# Mutations at the interface between a minibinder and a bacterial Hpt domain

The target was an Hpt domain-containing protein from bacteria.

Target sequence: MENPIASSIQHVNRARLDEIGMGDPAFTAEIIEIMLEDGATRVKNIRAACNSGFFEEAGKLAHSLKGAALNVGASELANLCAVIDETVRKRGLPCPDELVGSIEKEFTIVADELNKIKCELSA

Starting minibinder sequence: MRSRRTRRSIRRFRRLLERAEAMGKPVAIRIVRPFLARALAGDDEDDDEVEERIDFVILLIDRA

Structure prediction before any mutation:
Amino acid sequence: MENPIASSIQHVNRARLDEIGMGDPAFTAEIIEIMLEDGATRVKNIRAACNSGFFEEAGKLAHSLKGAALNVGASELANLCAVIDETVRKRGLPCPDELVGSIEKEFTIVADELNKIKCELSA
Amino acid sequence: MRSRRTRRSIRRFRRLLERAEAMGKPVAIRIVRPFLARALAGDDEDDDEVEERIDFVILLIDRA
Repeated sequence: MENPIASSIQHVNRARLDEIGMGDPAFTAEIIEIMLEDGATRVKNIRAACNSGFFEEAGKLAHSLKGAALNVGASELANLCAVIDETVRKRGLPCPDELVGSIEKEFTIVADELNKIKCELSA
Repeated sequence: MRSRRTRRSIRRFRRLLERAEAMGKPVAIRIVRPFLARALAGDDEDDDEVEERIDFVILLIDRA
């Protein structure tokens, strides 16, 4: 049982994030700060839109978050966003509560990884 | 001669750069300039990747 290769959470592809940051640690940290703040706002707004029955709005918000997630290397988050967008906009179906819950959970994981990377870049 | 897809990508990134400049969004400006430069150099990217980059720049422009 052991050990030890320390398990690392890799919901953020660091190579993609470094590419979008152009090898500039300060700029990469700035991108991360934007993603943490704007992403949290969009996830809350997706939840609120789905709870209020504004499914087209939830789809637009998810579509936008998908693009940002892919560019910072968060492919699992992007996939969940794509599923919401497809469900509500292409199929005209209600936004499933369980899927919104999965986005909230995945964003928490992505946010934790992004914060760790930001702390490393700020050294 | 550039393809129709490449000319459309150049036009879309140029408009986003102009919008980012007009709205004073320096992170969006820094992100979109390399995207535009790749399109001007004739680098072919698939439509999905272009759309992902456009969506990202729009998010950076529209953030509070």

All structures and binding effects described here were predicted by computation, not measured.

## Nonpolar contacts of binder helices 2 and 3

The first design carried Leu60→Glu in binder helix 3, where the leucine had rested against target Ile34. The modelled interface deteriorated sharply, and the starting sequence remained the reference, meaning the best design so far and the basis for the next mutation. The variant could not be placed reliably on the target. A likely cause was the cost of stripping water from a carboxylate to set it against a nonpolar side chain.

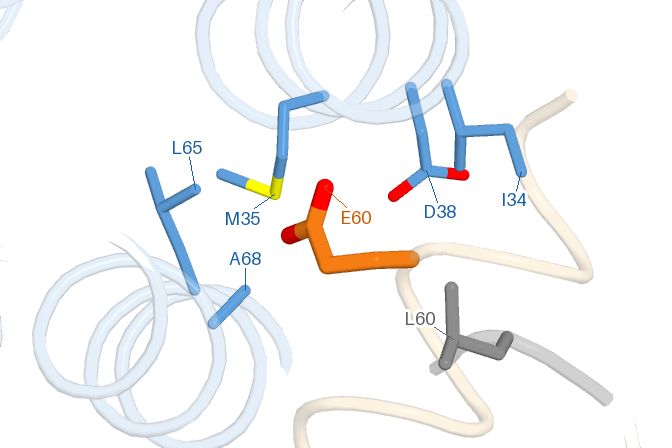
Binder Leu60→Glu laid onto the reference pose, with the old side chain in gray, the new one in orange, and target Ile34, Met35, Asp38, Leu65 and Ala68 in blue. Here and below, any dashes link polar atoms that lie close in one sampled model; the discussion ignores those that don't recur across predictions.

In helix 2, binder Ile31 lay against target Ile20 and Phe27. With Ile31→Met, the modelled interface deteriorated. Methionine kept those partners and also reached the target's own Ile31, but binder Phe56 lost target Ile20, and binder Leu59 lost target Arg42 and Ala68. The longer side chain may have made its new contact at the expense of the seating of helix 3.

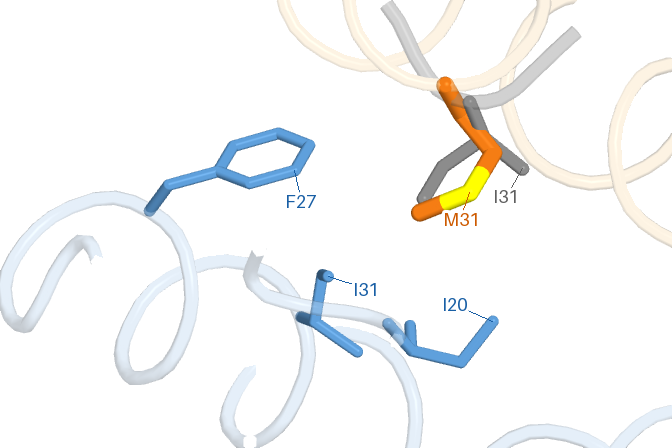
Binder Ile31→Met with target Ile20, Phe27 and Ile31.

Ile31→Leu exchanged the same binder residue, beside target Ile20 and Phe27, for its isomer. The result was again a poorer modelled interface than that of the reference. Leucine touched the same residues, and binder Phe56 gained a contact with target Ile31, so the contacts did not explain the loss. The β-branched shape of isoleucine possibly fitted this site better than either leucine or methionine.

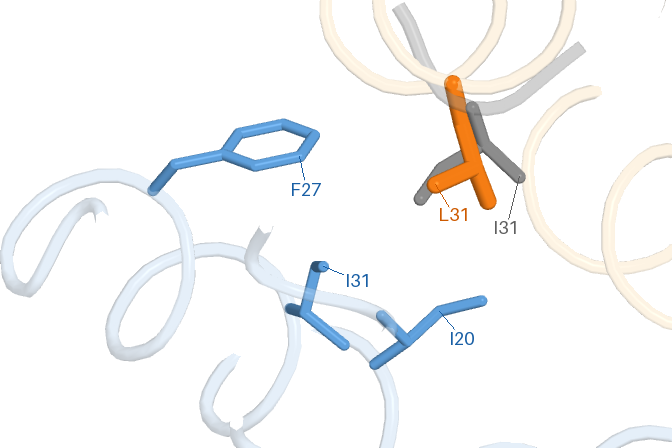
Binder Ile31→Leu beside target Ile20, Phe27 and Ile31.

Leu59→Phe altered a helix 3 residue that had contacted target Asp38, Arg42 and Ala68. The modelled interface improved, and this design became the reference. Phenylalanine preserved the earlier contacts and extended to target Met35. The larger ring probably filled the space against the target helices more completely, covering nonpolar surface that leucine had left open.

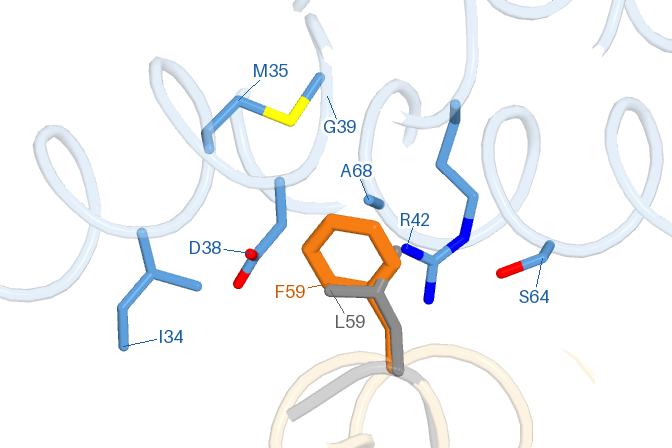
Binder Leu59→Phe among target residues including Ile34, Met35, Asp38, Arg42 and Ala68.

On the Phe59 background, Ile31→Pro replaced the binder isoleucine adjoining target Ile20 and Phe27. A large deterioration of the modelled interface followed, and isoleucine was retained. No dependable binding pose emerged. Proline lacks the amide hydrogen needed for helical hydrogen bonding, so it may have distorted helix 2 as well as removing a well-fitted side chain.

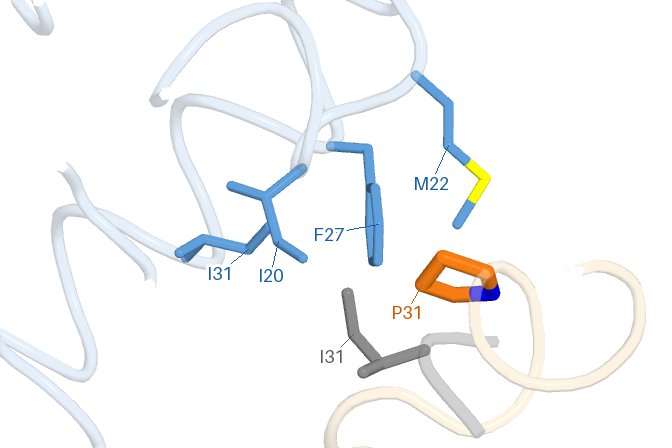
Binder Ile31→Pro superimposed on the reference pose, with target Ile20, Met22, Phe27 and Ile31.

## Around target Asn71 and Phe27

Binder Glu52, in helix 3, touched target Leu70 and formed a backbone hydrogen bond with target Asn71. Shortening it through Glu52→Asp improved the modelled interface, and the mutation joined Phe59 in the reference. Aspartate made the same contacts, which left the gain without a clear explanation. One possibility was that a less flexible side chain held the same charge in place at a lower entropic cost.

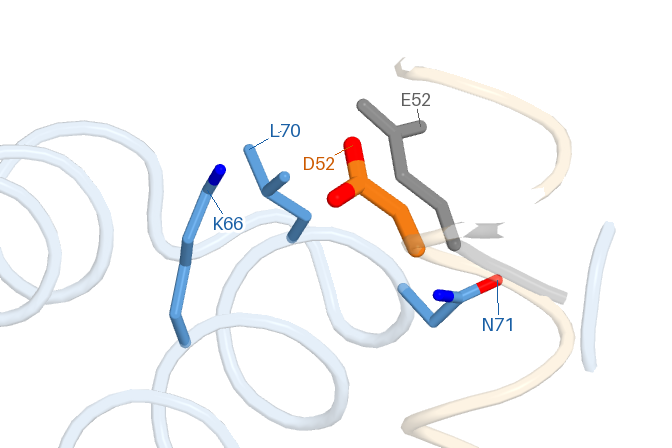
Binder Glu52→Asp with target Lys66, Leu70 and Asn71.

Val27→Tyr introduced an aromatic ring into helix 2, where valine had met target Phe27, Glu30 and Ile34. The modelled interface deteriorated markedly, and the mutation was dropped. Tyrosine kept the same neighbours. In helix 3, however, binder Arg53 gained a salt bridge with target Glu19 and a hydrogen bond to target Asn71, while approaching the like charge of target Arg16. These distant changes suggested that the bulky ring had shifted the binder into a less favorable position.

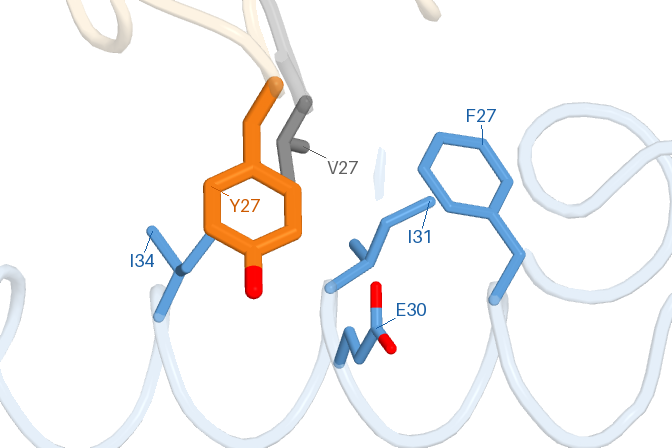
Binder Val27→Tyr beside target Phe27, Glu30, Ile31 and Ile34.

The ring of binder Phe56, in helix 3, lay against target Ile20, Ala68 and Asn71. Phe56→Leu caused the modelled interface to deteriorate greatly, so phenylalanine stayed. Leucine still reached Ile20 and Asn71 but no longer touched Ala68. Hydrophobic character alone appeared insufficient here, and the breadth of the ring was probably needed to span the site.

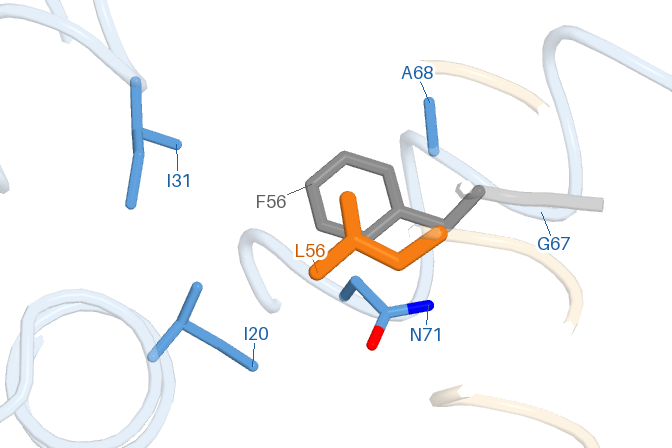
Binder Phe56→Leu with target Ile20, Ile31, Gly67, Ala68 and Asn71.

## Around target Asp24 and Asp38

Arg30→Phe changed a helix 2 residue that, in the reference, formed a salt bridge with Asp24 in a target loop and leaned on target Met22 and Phe27. The modelled interface deteriorated substantially. Phenylalanine retained only the contact with Phe27. Aromatic packing apparently could not substitute for arginine, which offered both a long aliphatic stem and a positive tip.

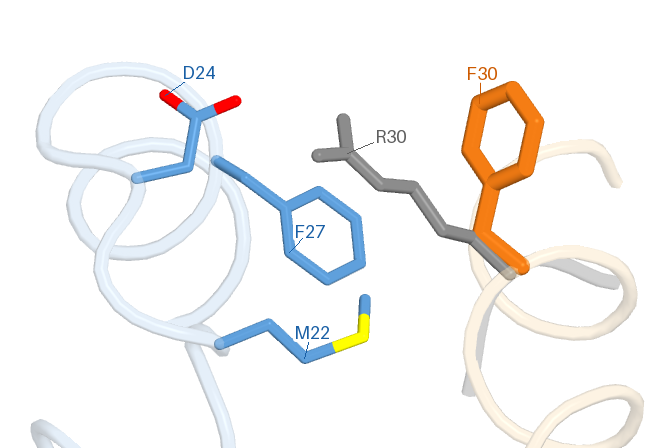
Binder Arg30→Phe with target Met22, Asp24 and Phe27.

Binder Phe59 contacted target Asp38, Arg42 and Ala68 in the current reference, although its Met35 contact was not evident in that model. With Phe59→Glu, the modelled interface deteriorated severely, and Phe59 was kept. The prediction did not settle on a credible bound arrangement. Glutamate could in principle have paired with Arg42, but the loss of nonpolar surface and repulsion from Asp38 probably outweighed any such benefit.

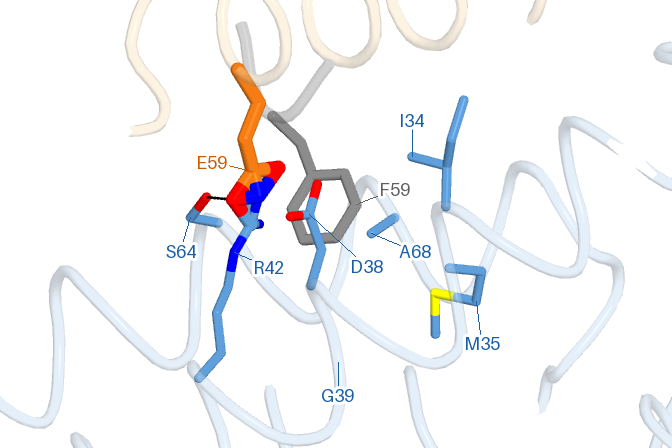
Binder Phe59→Glu overlaid on the reference pose, with target residues including Met35, Asp38, Arg42 and Ala68.

Arg30→Asp reversed the charge of the binder residue that paired with target Asp24 and touched target Met22 and Phe27. This design also showed a large deterioration of the modelled interface and was set aside. Aspartate contacted only Phe27, and binder Arg63 lost its packing against target Asp38. Repulsion from Asp24 may have contributed, but uncharged phenylalanine had also fared badly, pointing to the loss of arginine's interactions as the shared cause.

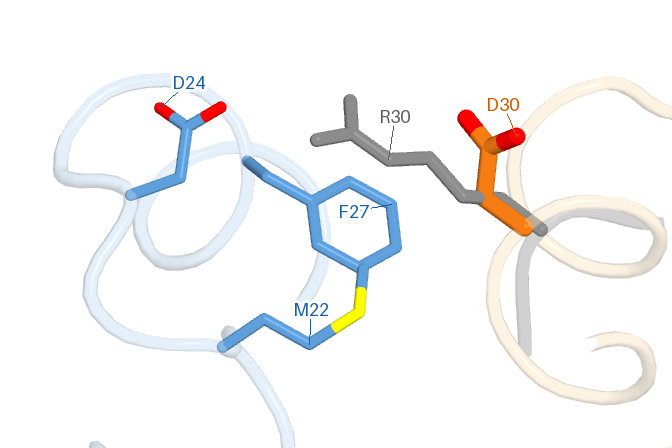
Binder Arg30→Asp beside target Met22, Asp24 and Phe27.

In the binder's C-terminal loop, Arg63 rested on target Ile34 and Asp38 and formed a salt bridge with the latter. Arg63→His improved the modelled interface and was carried forward with Asp52 and Phe59. Histidine stayed against both residues, with a hydrogen bond to Asp38 replacing the salt bridge. The compact ring may have been easier to hold in place than a flexible arginine near the chain end, where an exposed salt bridge often contributes little.

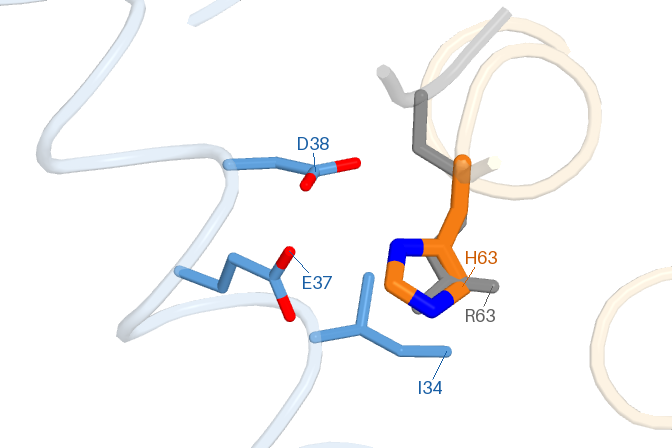
Binder Arg63→His with target Ile34, Glu37 and Asp38.

## Other positions along binder helices 2 and 3

Arg53→Lys conserved the positive charge of a helix 3 residue that only grazed target Asn71. The modelled interface was essentially unchanged, and the reference stood. Lysine made the same marginal contact, which suggested that neither side chain contributed much in this pose.

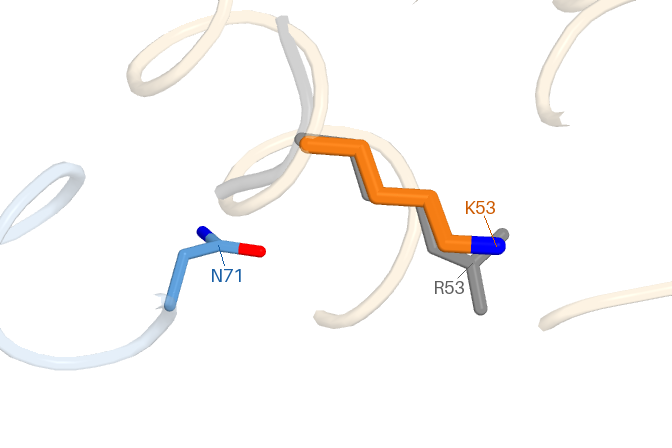
Binder Arg53→Lys near target Asn71.

Binder Leu40, in helix 2, had no persistent partner on the target. After Leu40→Glu, the modelled interface neither improved nor deteriorated appreciably, and leucine was kept. Glutamate likewise found no lasting partner, although binder Pro34 picked up a contact with target Met22. Unlike at positions 59 and 60, the added charge was probably tolerated because it lay outside the binding surface.

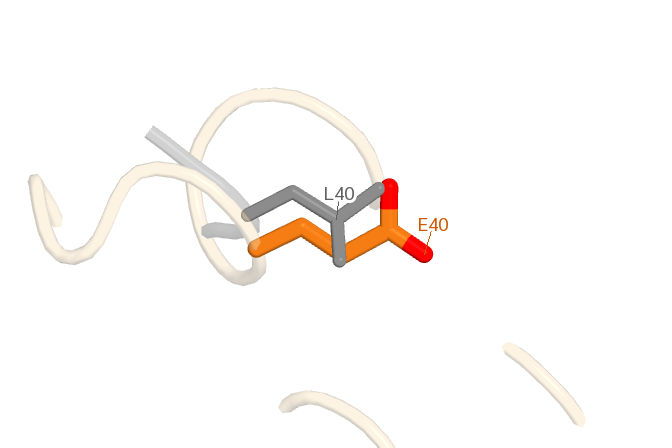
Binder Leu40→Glu, with no target residue close enough to be drawn.

Asp62→Glu lengthened an acidic side chain in helix 3 that had only brushed target Asp38 and Arg42. The modelled interface remained about level with the reference, and the mutation was not adopted. Glutamate did form a salt bridge with Arg42. The attraction may have been offset by the cost of desolvating and ordering the longer side chain.

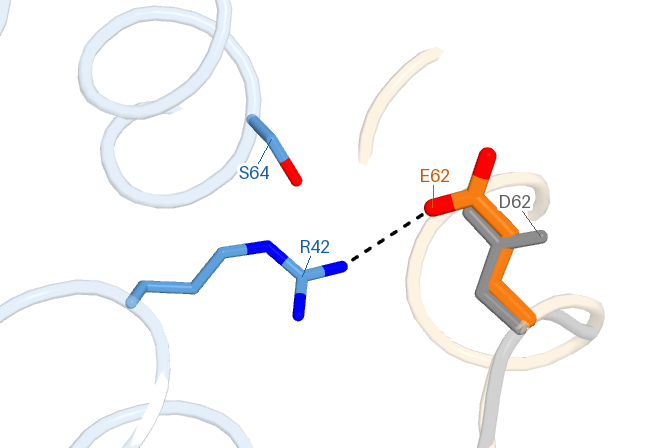
Binder Asp62→Glu with target Arg42 and Ser64.

Ala39→Val added bulk at a helix 2 position that made no consistent contact with the target. It left the modelled interface much as before, and the reference kept alanine. Valine did not engage the target either. Elsewhere, binder Phe56 reached target Val72, and binder Arg53 came near the like charge of target Arg16; these changes were presumably minor or offset each other.

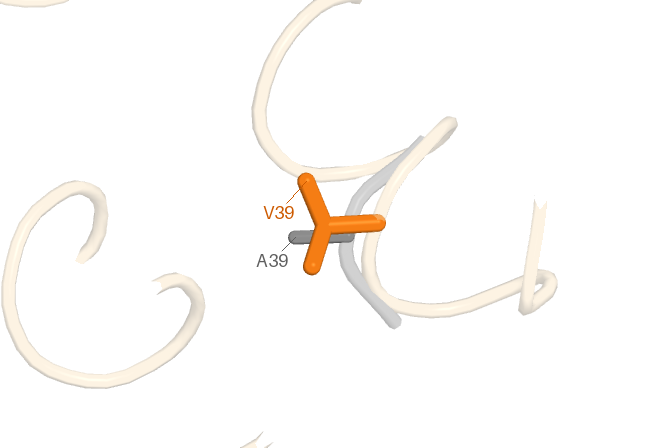
Binder Ala39→Val, with no target residue near enough to appear.

## The interface as a whole

The best design combined Glu52→Asp, Leu59→Phe and Arg63→His, each of which had improved the modelled interface when introduced. Its interface was predicted with confidence and was greatly improved over that of the starting design. In this model, binder Asp52 also formed a salt bridge with target Lys66, a possible benefit not seen when that mutation was first made. Binder Phe59 touched target Ile34 and Met35 in addition to Asp38, Arg42 and Ala68.

Best design sequence: MRSRRTRRSIRRFRRLLERAEAMGKPVAIRIVRPFLARALAGDDEDDDEVEDRIDFVIFLIDHA

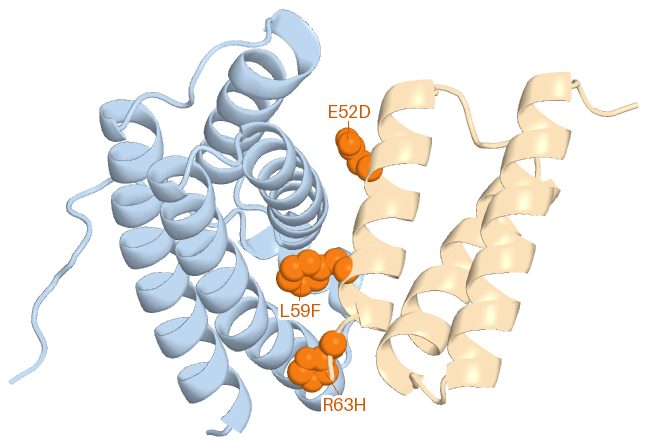
The whole final complex, with the target in pale blue, the binder in pale orange and the side chains that differ from the start as orange spheres.

Overall, the predictions favored a closely fitted nonpolar face over target Ile20, Phe27, Ile34, Met35 and Ala68. On binder helix 2, this meant compact, β-branched residues: valine over tyrosine at position 27, and isoleucine over leucine or methionine at 31. On helix 3, it meant phenylalanine over leucine at both 56 and 59, with a nonpolar leucine at 60.

Around this face, the predictions favored binder Arg30 opposite target Asp24, a short acidic residue at binder position 52 near target Lys66 and Asn71, and histidine at binder position 63 beside target Asp38. Binder Phe35 touched target Ile20, and binder Asp55 hydrogen-bonded to the target's His63, but neither position was varied.

The models disfavored negative charge at binder positions 30, 59 and 60, an aromatic ring at 27 or 30, and proline at 31. The mutations tried at the peripheral positions 39, 40, 53 and 62 brought no predicted advantage, even when one added a salt bridge.